# Reading a minibinder's interface with thioredoxin

Thioredoxin is a small redox protein that uses a pair of cysteines to reduce disulfides in other proteins. The site considered here takes in the active-site tryptophan, the turn of helix that follows it, and neighboring loops with a short stretch of strand.

Target sequence: MSAGGNCGACKQPLWPDQVLELTDQSFAAHTGRSDLPVLVDFWASWCGPCKMMAPQFEQAAKDWRGKVRFAKLNTEQAQGPASQFGIRSIPTMILFQNGREVARQSGAMNQAQISQWLQSKGIR

The starting binder is a helical protein of 79 residues: MDKKLEKKIENFLREQYGLGEEGLKKLKSEKAFDMYWESAYENFMMLNDEDEKETRKIIKKLKKKNKKKFLKILKRQKQ

Backbone model:
Amino acid sequence: MSAGGNCGACKQPLWPDQVLELTDQSFAAHTGRSDLPVLVDFWASWCGPCKMMAPQFEQAAKDWRGKVRFAKLNTEQAQGPASQFGIRSIPTMILFQNGREVARQSGAMNQAQISQWLQSKGIR
Amino acid sequence: MDKKLEKKIENFLREQYGLGEEGLKKLKSEKAFDMYWESAYENFMMLNDEDEKETRKIIKKLKKKNKKKFLKILKRQKQ
């Protein structure tokens, strides 16, 4: 929806309050020009565990509002970033800080596991 | 023991990904096929307290058994 736009004053891409869907075109700006860590969920529609995790990921996004920006990328529709980051299994979450991948985790996680994982990486 | 684990993995695949033609027809590339099986392994291990080596062996076996059928389905869908 508002992905791809930029804040004129801060030069950051615009972020909604909810999980943002990234595309081939918007991925680099959102992961590279964020003042907060960015957590990206790589998924596909054929993947049952991905669909099971989606509402958990959305709840974690609410828990971490203002602290971590949450996004998702459909590997069927946005193949560029999936290839670039060597996504071999889904769901896979990648945490970006300062435009760099700093951690990744494969396999479905619930809301509490996502929060514990973020804490283990030094977020908050 | 091995038969119980294989059945458990097959049930997981059926429930979470679709097994047989219905599941395979959703995969539009060989890359998606490879990702399906690797995802099945990773997610099964996250959700089940089962032996890693035995699970990997069974997943490889099932992947091989489904490869020719997948390639036929993929070729048909591209025409």
């Amino acid at each position: 929806m508002s992905a791809g736009g930029n804040c004129g004053a801060c030069k950051q891409p615009l972020w909604p309050d909810q999980v943002l869907e990234l595309t081939d075109q918007s991925f680099a700006a959102h992961t590279g020009r964020s003042d907060l860590p960015v957590l990206v969920d790589f998924w596909a529609s054929w993947c049952g565990p991905c669909k099971m995790m989606a509402p958990q990921f959305e709840q974690a996004a609410k828990d971490w509002r203002g602290k971590v920006r949450f996004a998702k990328l459909n590997t069927e529709q946005a193949q560029g970033p999936a290839s670039q980051f060597g996504i071999r299994s889904i769901p896979t979450m990648i945490l970006f800080q300062n435009g760099r991948e700093v951690a990744r985790q494969s396999g479905a996680m619930n809301q509490a596991q996502i929060s514990q994982w973020l804490q283990s990486k030094g977020i908050r | 023991m091995d038969k119980k684990l294989e059945k458990k993995i097959e049930n997981f695949l059926r429930e979470q990904y679709g097994l047989g033609e219905e599941g395979l027809k959703k995969l539009k590339s060989e890359k998606a096929f490879d990702m399906y099986w690797e995802s099945a392994y990773e997610n099964f291990m996250m959700l089940n307290d089962e032996d890693e080596k035995e699970t990997r062996k069974i997943i490889k076996k099932l992947k091989k058994k489904n490869k020719k059928k997948f390639l036929k389905i993929l070729k048909r869908q591209k025409q």

None of these binders has been made or assayed, so every structure and every effect on binding is a prediction.

At the start, the binder's first helix brings Q16 and Y17 to the target's W46–P49 segment. Binder K26, in the second helix, and L27, in a loop, also lie against target W46. The third helix runs along the target's I87–I90 loop toward G107 and A108. Each step makes substitutions in the working design, the best binder so far, and is judged against it.

## Step 1: Y17M and S39W

What happens with methionine in the first helix and tryptophan in the third?

Result: Binding is predicted to be severely impaired, and no reliable pose emerges. Binder Y17 ordinarily rests on target W46, C47 and P49, while binder S39 hydrogen-bonds to the target's I90 backbone. Tryptophan probably cannot fit where serine does, though losing the tyrosine ring may also matter.

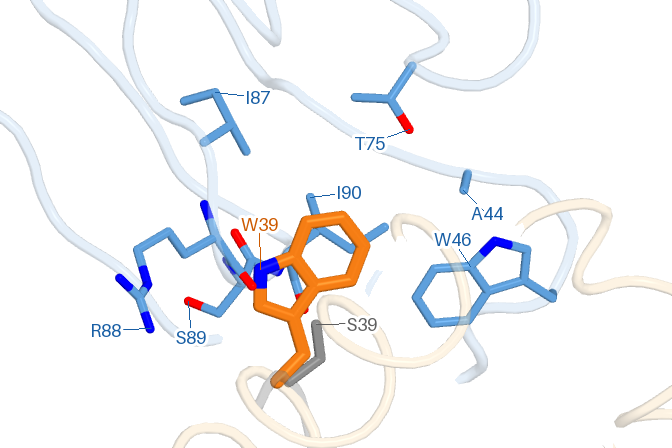
S39W near target W46, S89 and I90, overlaid on the earlier pose, with the old side chain gray, the new one orange and target residues blue. Here and below, any dashes link polar atoms that lie close in one sampled model; the text counts only contacts that most of the models share.

## Step 2: Y17A and Y36K

What if these tyrosines become alanine and lysine?

Result: The pair is predicted to impair binding greatly. Binder K36 still meets target W46, but A17 only grazes it, and binder K26, L27 and M35 lose it. Binder F12 and L47 newly reach target P49. The tyrosines may help hold together a cradle around the tryptophan.

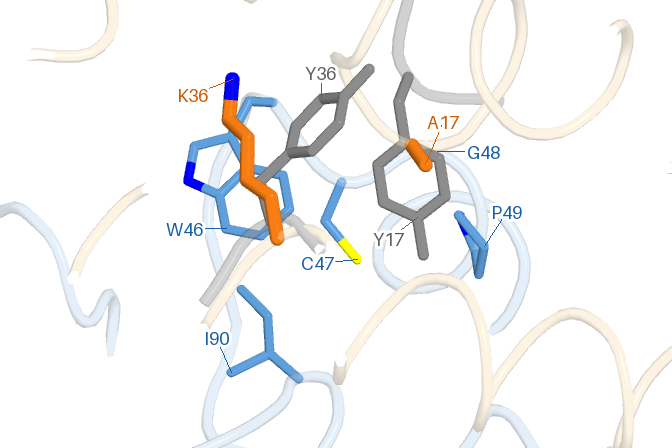
Y17A and Y36K beside target W46, C47 and P49.

## Step 3: M35I and E38H

How does the third helix respond to isoleucine and histidine?

Result: The change is predicted to impair binding. Binder I35 keeps most of methionine's partners, trading target I87 for R88. Binder H38 only brushes target R88 and S89, where glutamate sat closely, and binder S39 and E42 lose target S89. A looser fit along this loop is a plausible cause.

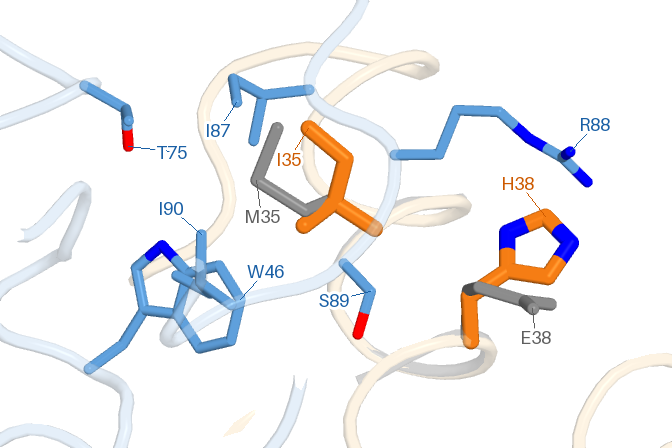
M35I and E38H with target W46, I87, R88 and S89.

## Step 4: F12Y and M46K

What follows from adding a hydroxyl at position 12 and a charge at 46?

Result: These substitutions are predicted to improve binding. Binder Y12 lightly touches target P49, whereas phenylalanine had no steady partner. Binder K46 lies against target G107 as methionine did, presumably through its hydrocarbon stem. Such small differences do not explain the gain. Both substitutions enter the working design.

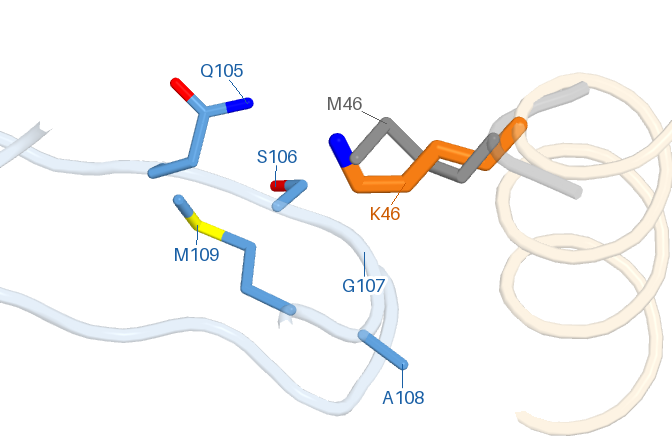
M46K beside target S106, G107 and A108.

## Step 5: L27W and K46Y

How do aromatic rings fare in the loop and the third helix?

Result: Predicted binding is sharply impaired. Binder W27 keeps leucine's contact with target W46. Binder Y46 leaves target G107 and only skims A108 and Q113. That lost contact may contribute, as may the extra bulk in the loop.

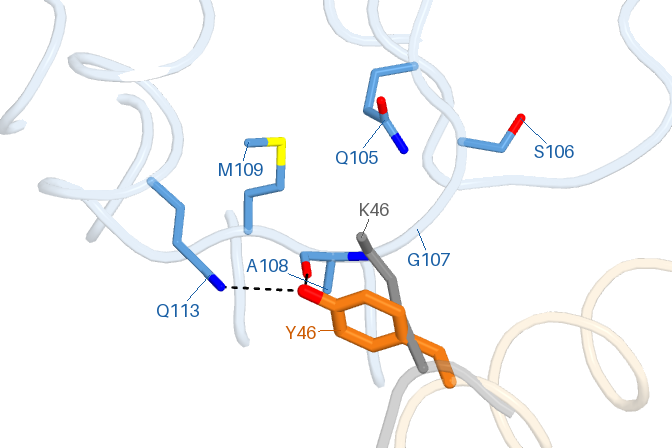
K46Y near target G107, A108 and Q113.

## Step 6: E38K and N43H

What comes of reversing a charge and exchanging an amide for a ring?

Result: The pair is predicted to impair binding heavily. Binder H43 stays on target P49 but lacks asparagine's hydrogen bonds to the backbone of target I90 and A108. Binder K38 still meets target R88 and S89, now placing positive charge beside arginine. Binder K26 also nears the like-charged target K51, and binder K46 leaves target G107. A new hydrogen bond from binder E42 to target S89 apparently cannot compensate.

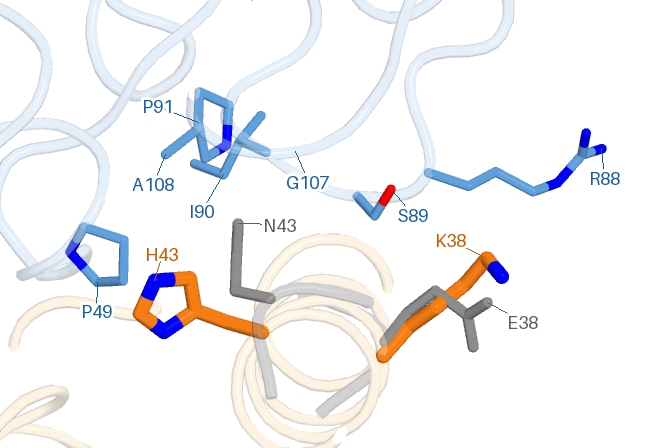
N43H and E38K with target P49, R88, I90 and A108.

## Step 7: L27F and S39M

What do phenylalanine and methionine do at these positions?

Result: Binding is predicted to be strongly impaired, with no dependable pose. Binder L27 normally flanks target W46, and S39 sits against the target's I90 backbone. Methionine is flexible, but it is much longer than serine and lacks its hydroxyl, which suggests a poor fit. Phenylalanine's share is unknown.

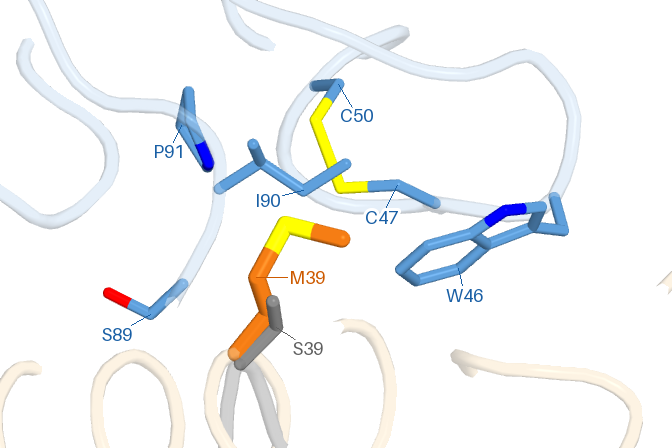
S39M near target W46, S89 and I90, overlaid on the earlier pose.

## Step 8: Y17T and K26R

What about threonine for tyrosine, together with arginine for lysine?

Result: This is predicted to impair binding greatly. The binder shifts, and its T17 keeps target W46 but not C47 or P49. Binder R26 leaves target W46 for a backbone hydrogen bond with target Q79. Binder Y36 and E42 gain hydrogen bonds to target T75 and S89, while binder Q16, M35 and E38 lose target G48, W46 and R88, respectively. The new bonds seem a poor exchange for the original fit.

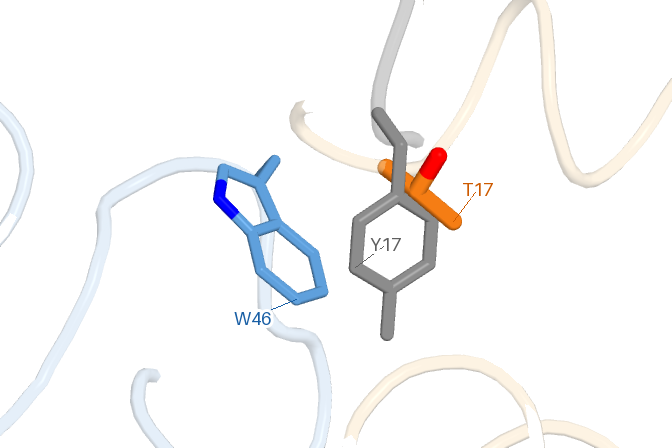
Y17T beside target W46, with the old binder overlaid on the new pose.

## Step 9: E42V and M45G

What happens when these third-helix side chains shrink?

Result: The change is predicted to improve binding. Binder V42 rests against target S106, whereas glutamate lay against target S89. A compact, uncharged group may suit this strand. Binder position 45 has no steady target contact before or after, but an indirect effect remains possible, so valine cannot take sole credit. Both substitutions join the working design.

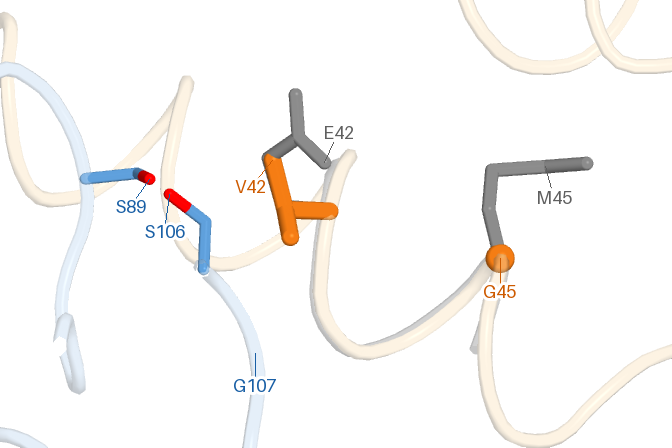
E42V and M45G with target S89, S106 and G107.

## Step 10: Y36H and K46Y

How does tyrosine at 46 fare alongside histidine at 36?

Result: The combination is predicted to impair binding. Binder Y46 now lies on target S106 and G107, hydrogen-bonding to Q105 and the S106 backbone. Binder H36 keeps target W46, and binder Q16 gains target P49. The contacts look richer and do not explain the decline, although histidine may be a poorer partner than tyrosine for the tryptophan.

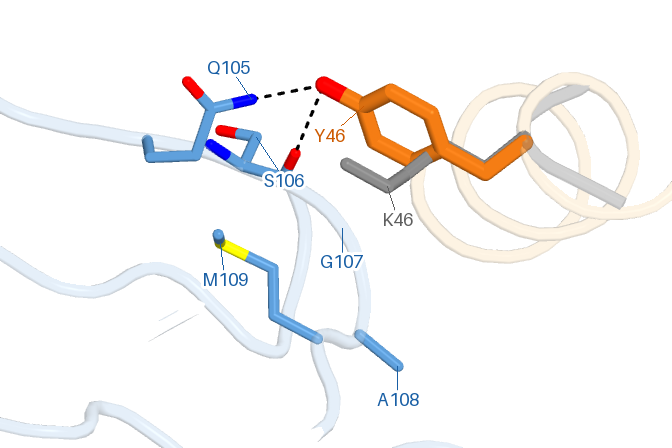
K46Y beside target Q105, S106 and G107.

## Step 11: Y17L and L27N

What if position 17 becomes aliphatic and position 27 polar?

Result: Predicted binding is severely impaired, and no pose is trustworthy. Both original binder residues lie against target W46. Leucine lacks tyrosine's flat face, and asparagine offers less nonpolar surface than leucine, so either could disturb the fit.

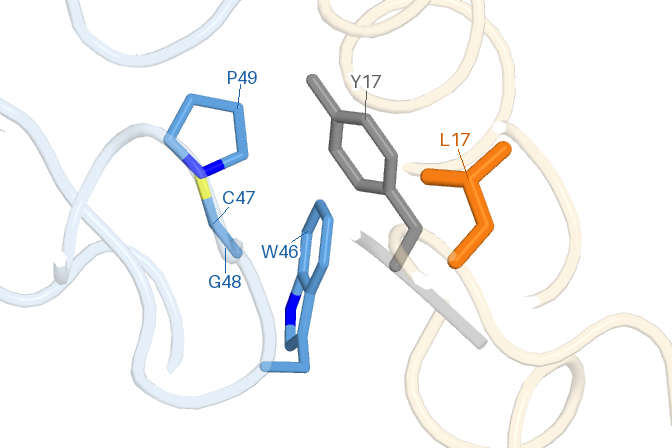
Y17L near target W46, C47 and P49.

## Step 12: Q16L and E38Y

What is the effect of making these polar positions more hydrophobic?

Result: The pair is predicted to impair binding substantially. Binder L16 keeps the main-chain hydrogen bond to target G48 and adds contact with P49 and M52. Binder Y38 stays on target R88 and S89, while binder M35 loses S89. The contacts hardly account for so large a decline; removing negative charge beside the arginine is one candidate.

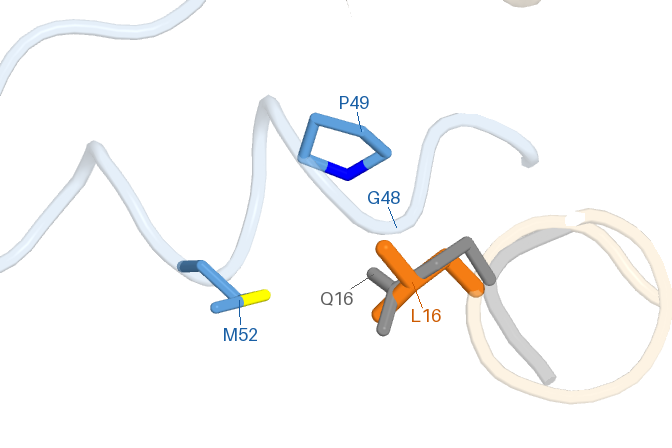
Q16L beside target G48, P49 and M52.

## Step 13: Y17I and V42R

How do isoleucine at 17 and arginine at 42 behave?

Result: Binding is predicted to be greatly impaired. Binder I17 reaches target W46 but not C47 or P49, and neighboring Q16 loses its bond to target G48. Binder R42 gives up target S106 and only grazes S89. The binder appears to loosen in both regions.

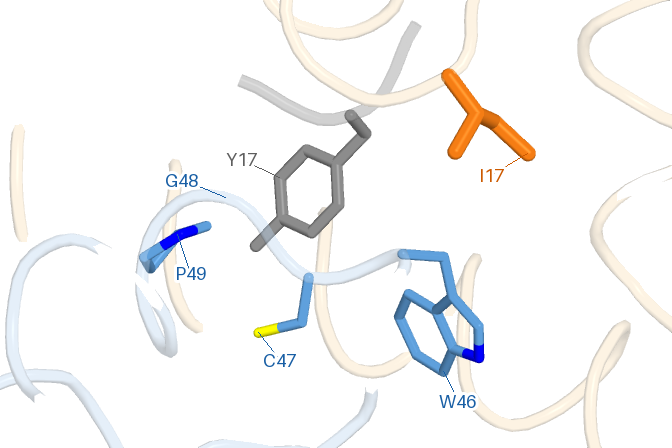
Y17I with target W46, C47, G48 and P49.

## Step 14: E38L and N43F

What follows when the third helix takes leucine and phenylalanine?

Result: This is predicted to impair binding severely, leaving no credible pose. Phenylalanine cannot reproduce binder N43's hydrogen bonds to the backbone of target I90 and A108, and leucine offers no charge to complement target R88. Either loss could contribute.

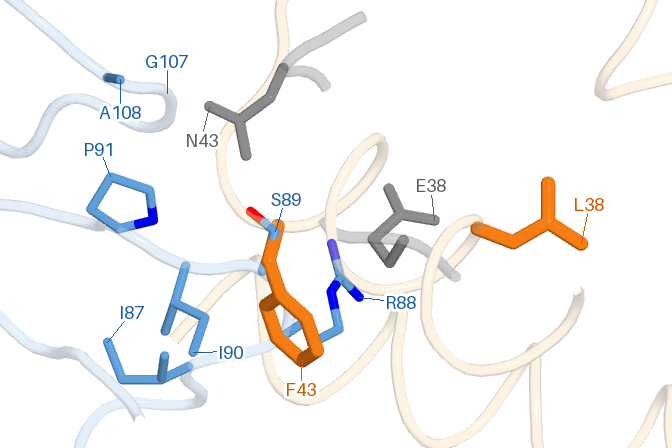
N43F and E38L near target R88, I90 and A108, overlaid on the earlier pose.

## Step 15: Y36W and E38L

What if that leucine comes with a larger ring at 36?

Result: Predicted binding is strongly impaired, and the binder finds no reliable placement. Its Y36 normally lies on target W46, where tryptophan may fit differently. With glutamate also gone from beside target R88, the ring's own effect cannot be separated.

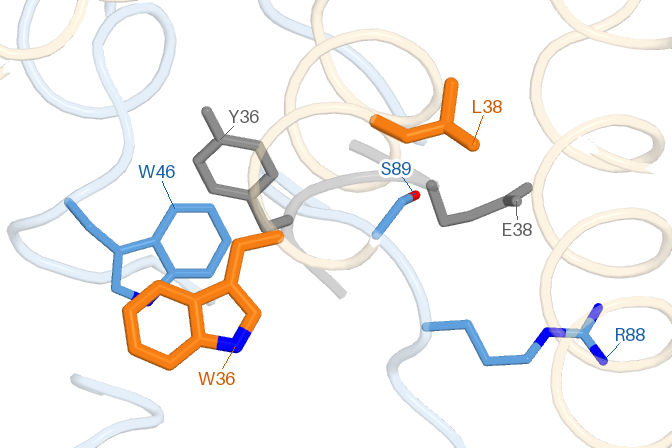
Y36W and E38L near target W46, R88 and S89, overlaid on the earlier pose.

## Step 16: Q16G and N43H

How does histidine at 43 fare with glycine in the first helix?

Result: The pair is predicted to impair binding greatly. Binder H43 touches target P49, G107 and A108 without asparagine's hydrogen bonds. Binder G16 loses the bond to target G48 and only brushes G48 and P49, while binder K26 approaches the like-charged target K51. Glycine's flexibility may unsettle the helix, which would show how a side chain can matter to a main-chain bond.

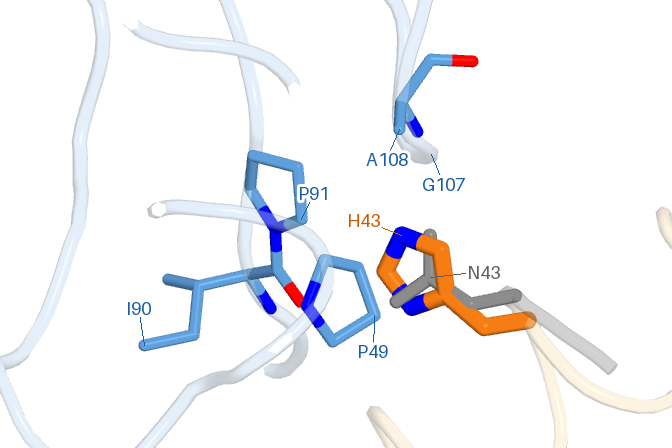
N43H among target P49, I90, G107 and A108.

## Step 17: L27V and S39Y

What happens when one side chain shrinks and another grows?

Result: Binding is predicted to be heavily impaired, with no convincing pose. Tyrosine has a hydroxyl, but probably holds it too far out to replace binder S39's bond to the target's I90 backbone. Binder V27 may also fall short of target W46.

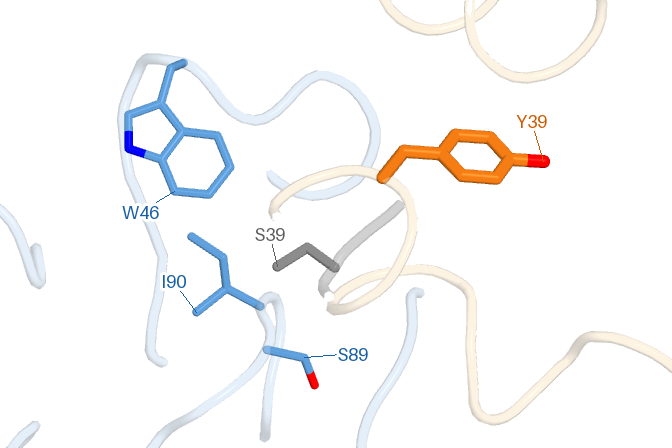
S39Y near target W46, S89 and I90, overlaid on the earlier pose.

## Step 18: Y17L and A32I

What does leucine at 17 do alongside isoleucine at 32?

Result: The change is predicted to impair binding severely, and no dependable pose appears. Binder A32 only skims target W46, and isoleucine might crowd that space. Losing binder Y17's ring from target W46, C47 and P49 is also a likely contributor, given the other replacements there.

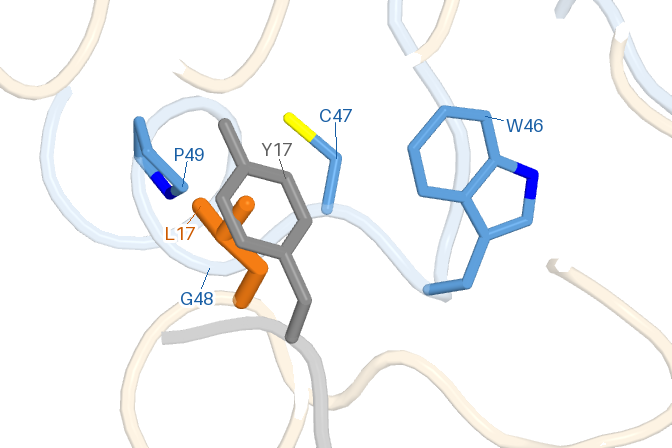
Y17L near target W46, C47 and P49, overlaid on the earlier pose.

## The final design

The best design is the one from step 9, carrying F12Y, M46K, E42V and M45G. It is predicted to bind far better than the starting design, and its interface is modelled with confidence.

Final sequence: MDKKLEKKIENYLREQYGLGEEGLKKLKSEKAFDMYWESAYVNFGKLNDEDEKETRKIIKKLKKKNKKKFLKILKRQKQ

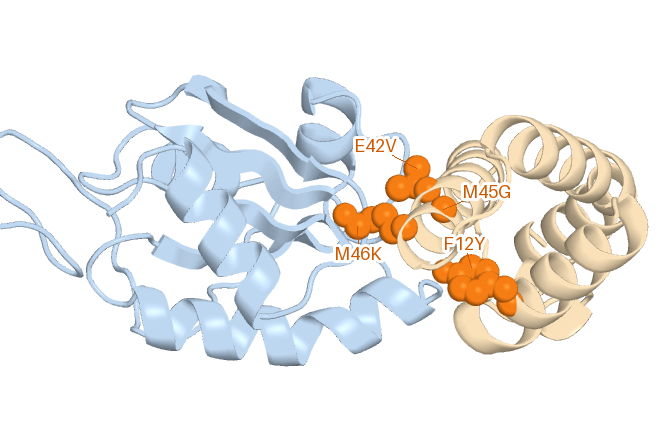
The final complex, with the target pale blue, the binder pale orange and side chains that differ from the start as orange spheres.

## What does thioredoxin want from a binder?

Every substitution comes with a partner, so preferences at single positions are inferences.

The predictions favor a cradle around target W46, formed by binder Y17, K26, L27, M35 and Y36. Tyrosine at 17 also spans target C47 and P49, and every variant with a nonaromatic replacement fares far worse. No variant improves on leucine at 27, methionine at 35 or tyrosine at 36.

They also favor hydrogen bonds to the target's backbone: the main chain of binder Q16 to target G48, small S39 to target I90, and the amide of N43 to target I90 and A108. Glutamate is preferred at binder 38, plausibly because it sits beside target R88.

The predicted gains come at the margins, with tyrosine at binder 12 paired with lysine at 46, and compact valine at 42 paired with glycine at 45.

The predictions argue against bulk at binder 39, rings at 43, removing the ring at 17 and removing the negative charge at 38. They also caution against trusting extra contacts, since several variants gain them and are still predicted to bind worse.